Biochemist: Let's begin with the surface the nanobody has to cover. The target is the plant cytochrome c oxidase copper chaperone (from Euphyllophyta), a small protein that helps deliver copper to the respiratory enzyme, and the surface is mostly two helices plus nearby loops. Here are the sequences we start from.

Target: MSTSQGTSSVTQAASTQESKPKKKICCACPDTKRLRDECIVEHGPEHCGKWIEAHLRCLRSEGFNV
Starting nanobody: QVQLVESGGGLVQAGGSLRLSCAASGSISGLFPDGWYRQAPGKQREVVATSGFDGSTDYADSVKGRFTISRDNDKNTVDLQMNNLKPEDTADYYCRALLIKPFADDEYYWGQGTQVTVSS

Predicted structure:
């Protein structure tokens, strides 16, 4: 359940396999989030695609519909 | 305020093609269109295609081989080329964008939708 992103209608559209215990999305995958955010602040988001995607993949592995 | 502008929908015969386009409006740093979703009346919104920031793409099984998503980071747009359209592709198509907020909570934004109708 993606309950912390913009709040309402946070959709768990992953219709199966994603029945893992849920954390708040803001607190999931802290390592990839930090790396992404540090890159974005220093270099701009257009140079940080690998970290942006790495964080999204981590969130998906935790069951978030991102 | 974040705005996503979708275009390219319409009525098309089965077997035909359409190209949808989504652009993020404004000078908003950190807003990235990242995918196309669709929703038929009375059904849940489903993913059609996503474009990763590393150049990867992902497609729903029902559209693989027929739809192609592409991203232009300079224009901050994401387009969906839809070929060999079928009546079951009829739906409202929505662009989704991710607003990345360093050291804060990210947000997702949806466009207003563009209707695609495929007639047999």
């Amino acid at each position: 359940m993606s309950t912390s992103q913009g709040t309402s209608s946070v959709t768990q559209a992953a219709s199966t396999q994603e029945s893992k215990p849920k954390k708040k999305i803001c607190c999931a995958c802290p390592d990839t989030k930090r790396l992404r955010d540090e890159c974005i602040v220093e270099h701009g988001p257009e140079h940080c695609g690998k970290w942006i995607e790495a964080h999204l993949r981590c969130l998906r592995s935790e069951g978030f519909n991102v | 305020q974040v705005q996503l502008v979708e275009s390219g929908g319409g009525l098309v015969q089965a077997g035909g093609s359409l190209r949808l386009s989504c652009a993020a409006s404004g000078s908003i740093s950190g807003l990235f269109p990242d995918g196309w979703y669709r929703q038929a009346p009375g059904k849940q919104r489903e993913v059609v295609a996503t474009s990763g920031f590393d150049g990867s793409t992902d497609y729903a099984d029902s559209v693989k081989g027929r739809f192609t998503i592409s991203r232009d980071n300079d224009k901050n747009t994401v387009d969906l080329q839809m070929n060999n359209l079928k009546p079951e592709d009829t739906a409202d198509y929505y662009c989704r964008a991710l607003l990345i907020k360093p050291f804060a909570d990210d947000e997702y934004y949806w466009g207003q939708g563009t209707q695609v109708t495929v007639s047999s």

What does that surface offer?

Structural biologist: Greasy patches ringed by charge. On the target, I25, I40, I52, L56 and L59 are the oily spots. K33, R36, R57 and R60 are positive, while D37, E46 and E53 are negative. P45, E46, N65 and V66 lie in loops. Binder residues are numbered straight along the chain. The starting design has no pose the model trusts, so we can't say what its loops touch. Structures and verdicts alike are computed estimates of interface quality, with no experiment behind them.

Biochemist: The first step pairs two mutations, G30→L in CDR1 and Y108→M in CDR3. I'm worried G30→L/Y108→M might wreck binding. Should I be?

Structural biologist: No, it is predicted to leave binding about where it was, so the working design stays unchanged. L30 grazes the target's I40 and P45, and M108 grazes I25 and V66. Both new side chains are oily, but such light contact probably adds little.

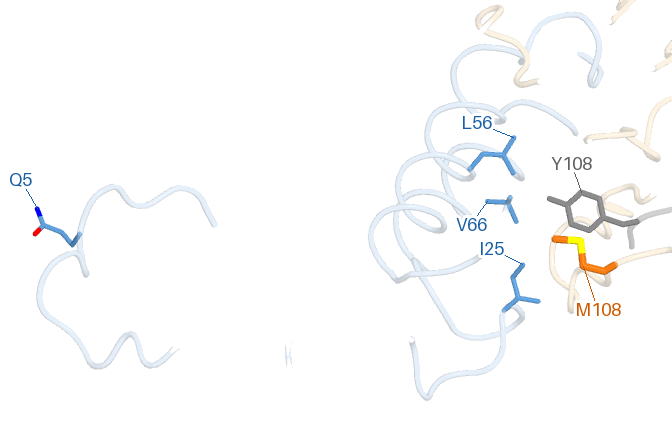
Close-up of Y108→M near target residues Q5, I25, L56 and V66, with the old side chain gray, the new one orange and the target blue. Only one of the repeated predictions is pictured each time, with dashes for its possible hydrogen bonds; a bond that most other predictions lack is treated as absent in the text.

Biochemist: Next, two CDR3 mutations: L98→N, oily to polar, and D105→F, acidic to aromatic. Is the L98→N/D105→F variant going to bind the target worse?

Structural biologist: Yes, worse, by the model's estimate, and it is dropped. Neither the old pair nor the new one has a trustworthy placement, so the contacts can't tell us why, or which mutation matters.

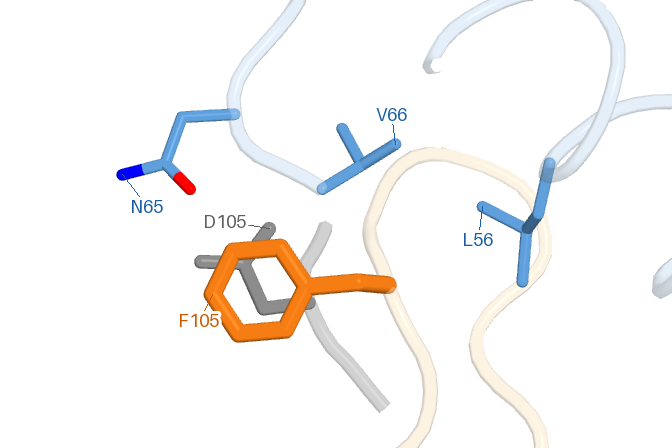
Close-up of D105→F near target residues L56, N65 and V66, with the old binder laid onto the new pose.

Biochemist: Now F32→L in CDR1 with F103→K in CDR3. Where does the F32→L/F103→K variant land relative to the working design?

Structural biologist: On par with it, as predicted, so nothing is carried forward. Both mutations remove an aromatic ring, and K103 adds a positive charge, but again there is no reliable pose from which to explain the result.

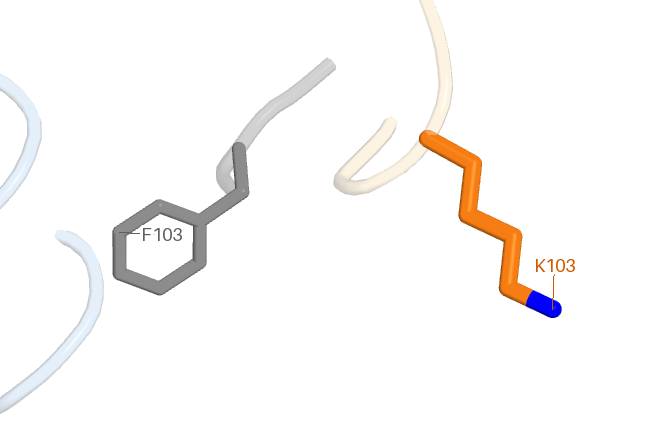
Close-up of F103→K, with the old binder laid onto the new pose and no target residue close enough to be drawn.

Biochemist: This step has three mutations: G30→F and F32→R in CDR1, and F103→G in CDR3. I'm worried G30→F/F32→R/F103→G might wreck binding. Should I be?

Structural biologist: No, the model expects it to improve binding, and all three go into the working design. F30 now rests against the target's I40 and P45, and R32 lies against P45 and E46. G103 has no steady contact. A positive R32 beside the negative E46 is a sensible match, though the three changes came together and can't be credited separately.

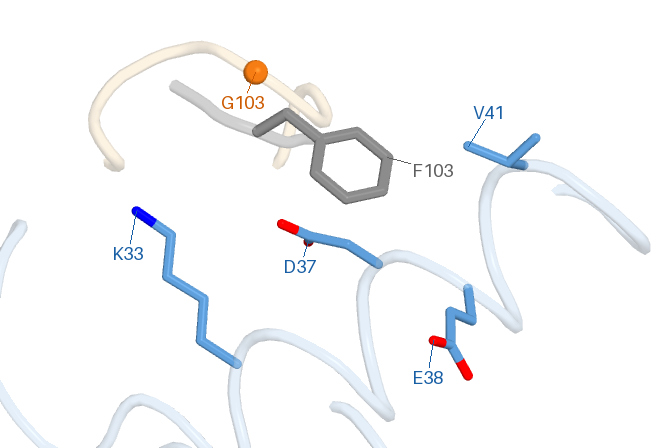
Close-up of F103→G near target residues K33, D37, E38 and V41.

Biochemist: Next come G52→D in CDR2 and I100→P in CDR3. In the working design G52 only brushes the target's E53, while I100 sits against R36, I40 and I52. Is the G52→D/I100→P variant going to bind the target worse?

Structural biologist: Yes, worse, on the model's reckoning, so it is set aside. P100 keeps all three of I100's contacts, but D52 puts a negative charge close to negative E53, a likely source of repulsion. The pose also shifts: F30 loses I40, R32 loses P45 and E46, and R96 ends up near R60, another like-charged pair.

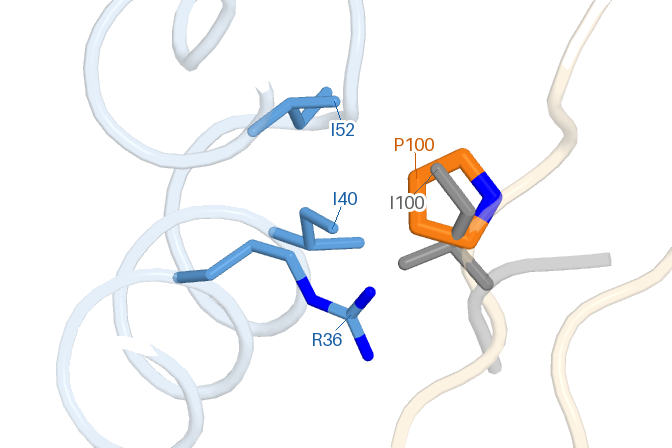
Close-up of I100→P near target residues R36, I40 and I52.

Biochemist: Now F53→Y in CDR2 and Y108→T in CDR3. F53 packs against the target's G49, I52 and L56, and its backbone hydrogen-bonds to E53. Y108 leans on V66. Where does the F53→Y/Y108→T variant land relative to the working design?

Structural biologist: Below it, in the predictions, and it isn't kept. The model no longer gives a dependable position for either residue. Both mutations add polarity or lose bulk where the target is oily, which may contribute, but the pair can't be separated.

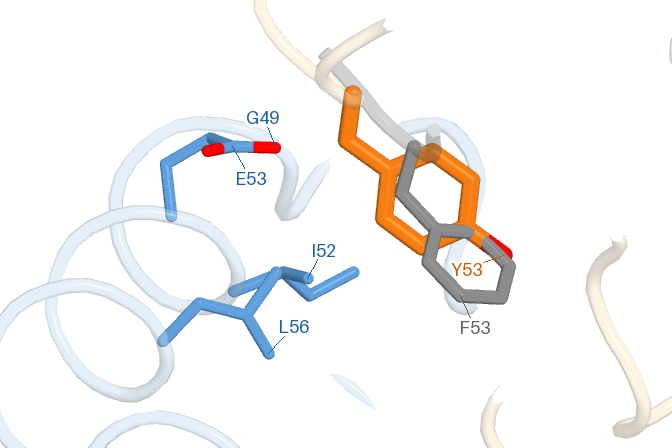
Close-up of F53→Y near target residues G49, I52, E53 and L56.

Biochemist: Three together: F53→N and D54→Y in CDR2, with I100→V in CDR3. D54 pairs with the target's E53, an awkward like-charged neighbor. I'm worried F53→N/D54→Y/I100→V might wreck binding. Should I be?

Structural biologist: Yes, binding is predicted to become far worse, and the working design stands. None of the three new residues has a reliable placement. Polar N53 is a poor substitute for an aromatic ring against I52 and L56, which is a plausible part of the loss. The other two mutations may share the blame.

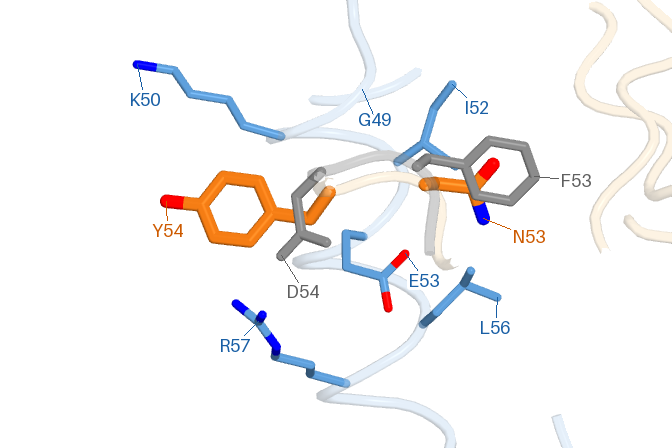
Close-up of F53→N and D54→Y near target residues G49, K50, I52, E53, L56 and R57, with the variant laid onto the earlier design's pose.

Biochemist: Here both mutations stay oily: F30→M in CDR1 and F53→L in CDR2. Is the F30→M/F53→L variant going to bind the target worse?

Structural biologist: Yes, worse, as modelled, so both phenylalanines remain. F30 had covered the target's I40 and P45, and F53 had covered G49, I52 and L56; neither replacement gets a trusted position. Being oily doesn't seem to be enough here, perhaps because both aromatic rings are gone.

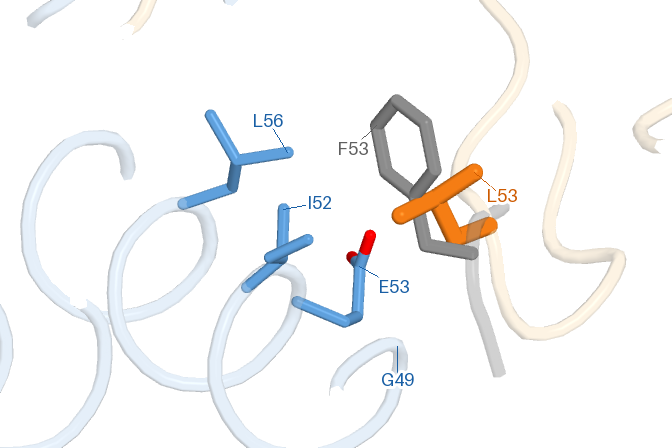
Close-up of F53→L near target residues G49, I52, E53 and L56.

Biochemist: Back to CDR3, with R96→Y and I100→F. R96 just grazes the target's V66, and I100 still covers R36, I40 and I52. Where does the R96→Y/I100→F variant land relative to the working design?

Structural biologist: Far below it, according to the model, and it is discarded. The interface is no longer well defined at either position. F100 is bulkier than isoleucine and may not fit the same space, but R96→Y changed too, so that is only a possibility.

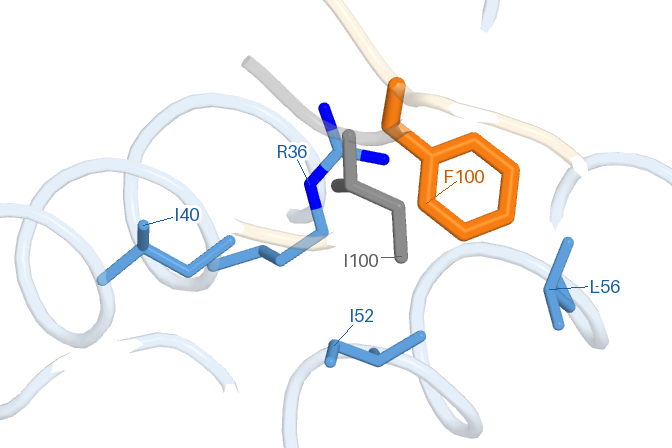
Close-up of I100→F near target residues R36, I40, I52 and L56, with the variant laid onto the earlier design's pose.

Biochemist: Two more in CDR3: A104→G and D106→P. A104 lightly touches the target's K33, while D106 has a salt bridge with R36. I'm worried A104→G/D106→P might wreck binding. Should I be?

Structural biologist: No, it is expected to strengthen binding, and both mutations are carried forward. The salt bridge goes, but P106 packs on L56 and L59, an oily match. The backbones of G104 and K101 now hydrogen-bond to R36, and that of G103 to K33 and D37. I100 loses I40 as the pose shifts. The gains plausibly outweigh the losses, without showing which mutation did more.

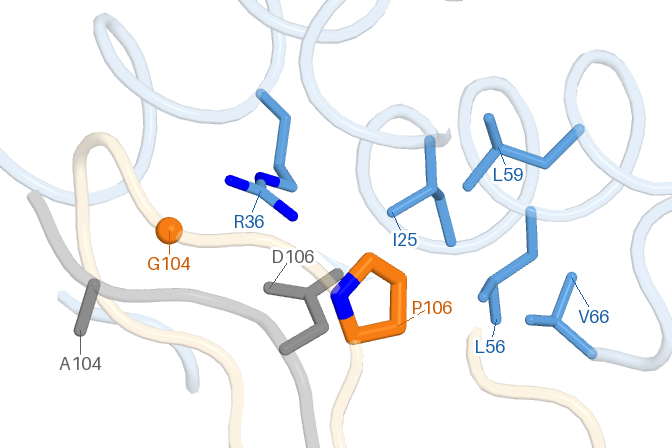
Close-up of D106→P and A104→G near target residues I25, R36, L56, L59 and V66, with the old binder laid onto the new pose.

Biochemist: Now I28→P in CDR1 and Y108→V in CDR3. I28 has no steady contact, and Y108 packs on the target's V66. Is the I28→P/Y108→V variant going to bind the target worse?

Structural biologist: No, better, by prediction, and it becomes the working design. The contacts don't explain it: P28 still touches nothing steadily, V108 only skims N65, and R96 now sits near like-charged R60.

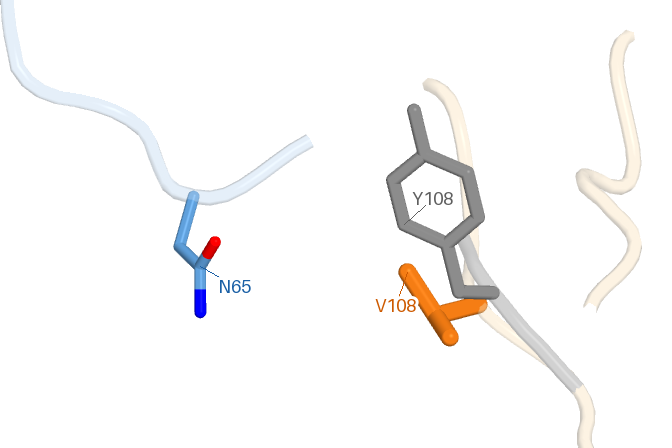
Close-up of Y108→V near target residue N65, with the old binder laid onto the new pose.

Biochemist: The next pair is S29→Y in CDR1 and L98→I in CDR3. S29 skims the target's P45, and L98 packs on L56. Where does the S29→Y/L98→I variant land relative to the working design?

Structural biologist: Above it, the model suggests, so both mutations stay. Neither new residue holds a steady contact itself. Instead the pose shifts: F30 gains E46 and I52, and V108 gains V66. In exchange, R32 no longer packs on E46, K101 loses its backbone bond to R36, and P102 leaves V41. The extra oily contact with I52 and V66 may help, but the trade is mixed.

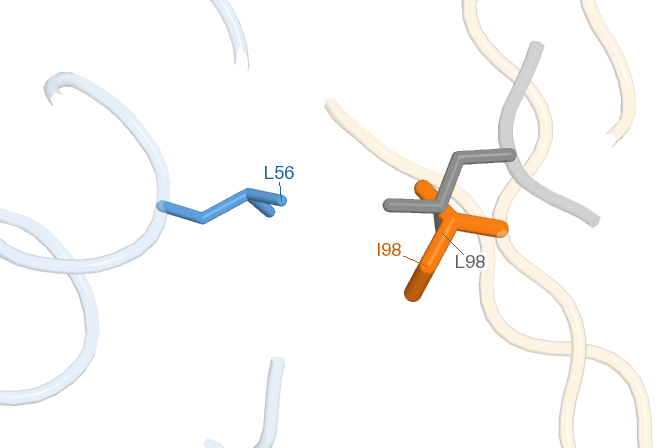
Close-up of L98→I near target residue L56.

Biochemist: Three mutations again: F53→Y and D54→R in CDR2, and D105→L in CDR3. D54 now has a salt bridge with the target's R57, and D105 has one with K33 while packing on I25 and C26. I'm worried F53→Y/D54→R/D105→L might wreck binding. Should I be?

Structural biologist: Yes, binding is predicted to be far worse, and the variant is dropped. The binder settles in a different pose, with Y53 against V41 and the backbones of Y53 and R54 bonded to E42. L105 merely skims I52 and L56. Both acidic partners for target positives are lost, a likely cost, though the three changes can't be untangled.

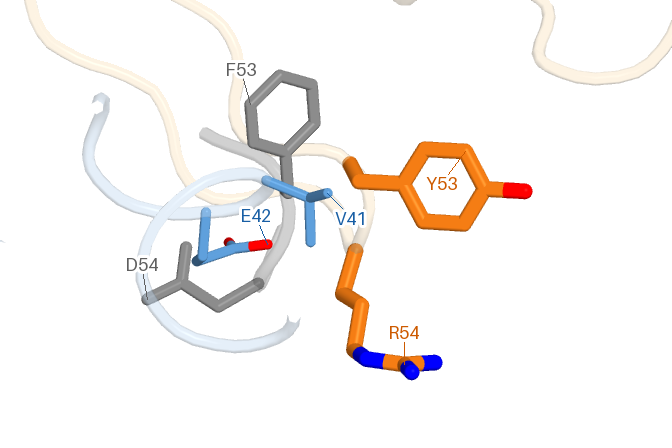
Close-up of F53→Y and D54→R near target residues V41 and E42, with the old binder laid onto the new pose.

Biochemist: CDR3 once more, with I100→Q and V108→Y. In the working design I100 packs on the target's I52, and V108 on V66. Is the I100→Q/V108→Y variant going to bind the target worse?

Structural biologist: Yes, far worse, in the model's view, so it goes no further. Y108 keeps V66, and I98 picks up L56. But Q100 trades I52 for packing and a hydrogen bond on R36, and the R96 side chain loses its bond to V66's backbone. Swapping an oily side chain for a polar one beside I52 is a probable weakness.

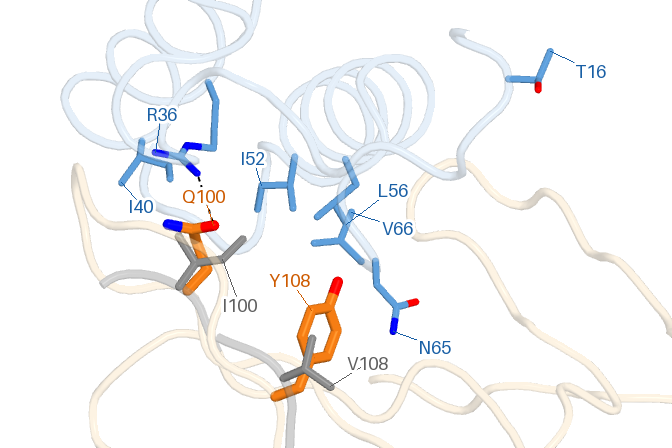
Close-up of V108→Y and I100→Q near target residues T16, R36, I40, I52, L56, N65 and V66.

Biochemist: Now E107→S and V108→L, neighbors in CDR3. E107 makes no steady contact. Where does the E107→S/V108→L variant land relative to the working design?

Structural biologist: Level with it, on prediction, so the working design doesn't change. S107 is as idle as E107 was, and L108 still packs on the target's V66. I98 also gains L56. One oily side chain replacing another at 108 fits the small effect.

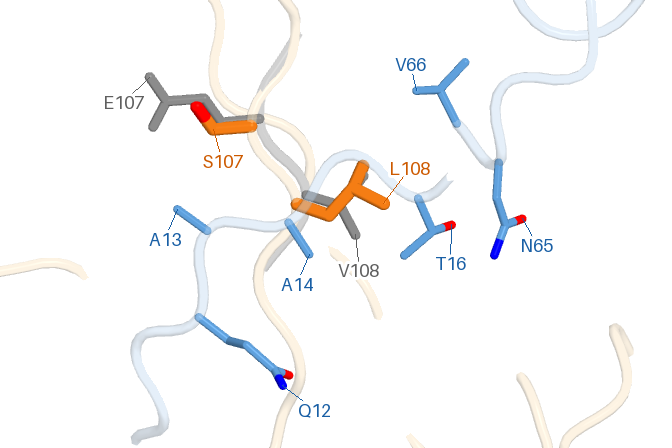
Close-up of V108→L and E107→S near target residues Q12, A13, A14, T16, N65 and V66.

Biochemist: Next, R32→I in CDR1 and I100→L in CDR3. R32 now forms a salt bridge with the target's E46. I'm worried R32→I/I100→L might wreck binding. Should I be?

Structural biologist: Yes, the model expects much worse binding, and neither mutation is kept. L100 still packs on I52, but I32 has no charge to offer E46 and no steady contact. F30 also loses E46 and I52 as the pose shifts. The missing salt bridge is a reasonable suspect, not an isolated cause.

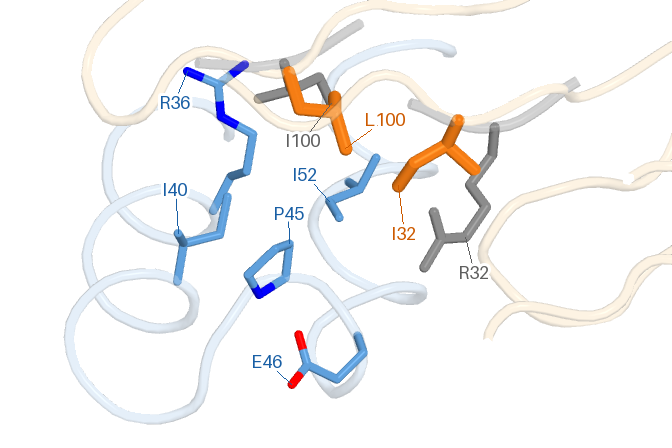
Close-up of I100→L and R32→I near target residues R36, I40, P45, E46 and I52.

Biochemist: And D54→R in CDR2 with I100→P in CDR3? Is the D54→R/I100→P variant going to bind the target worse?

Structural biologist: Yes, far worse, the calculation says, and the working design holds. Neither new residue has a reliable position. D54 had paired with the target's R57; arginine would bring a second positive charge there instead, a likely problem. I100→P may add to it.

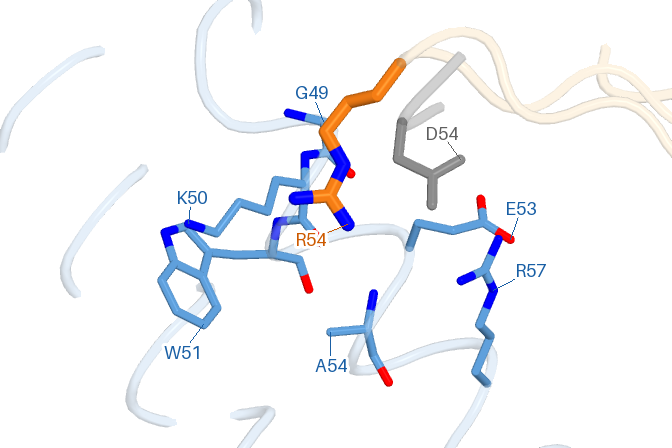
Close-up of D54→R near target residues G49, K50, W51, E53, A54 and R57, with the variant laid onto the earlier design's pose.

Biochemist: So which design finishes on top?

Structural biologist: The one that took in S29→Y/L98→I. It is predicted to be far better than the start, with a confident modelled interface.

Final nanobody: QVQLVESGGGLVQAGGSLRLSCAASGSPYFLRPDGWYRQAPGKQREVVATSGFDGSTDYADSVKGRFTISRDNDKNTVDLQMNNLKPEDTADYYCRAILIKPGGDPEVYWGQGTQVTVSS

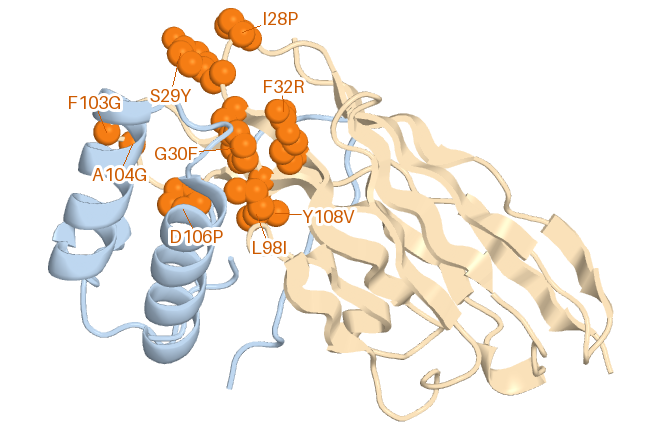
The whole final complex, target pale blue and binder pale orange, with side chains that differ from the start shown as orange spheres.

Biochemist: What does this target want from a binder, then?

Structural biologist: The predictions favor oily side chains over its greasy patches, with opposite charges around them. Keep phenylalanine at 53, over G49, I52 and L56: tyrosine, asparagine and leucine all appear only in losing combinations. F30 covers P45, E46 and I52, and the one combination replacing it, with methionine, also does worse. Isoleucine at 100 looks worth keeping, since every combination that changes it falls short, even where contacts survive. At 108, valine or leucine suits V66.

For charge, the model favors R32 facing E46, D54 facing R57 and D105 facing K33. Glycine at 104 and proline at 106 arrive together, giving a backbone bond to R36 and cover for L56 and L59. Avoid an acid at 52, near E53, and arginine at 54, near R57. Most of this advice comes from mutations made together, so single changes would be the way to test it.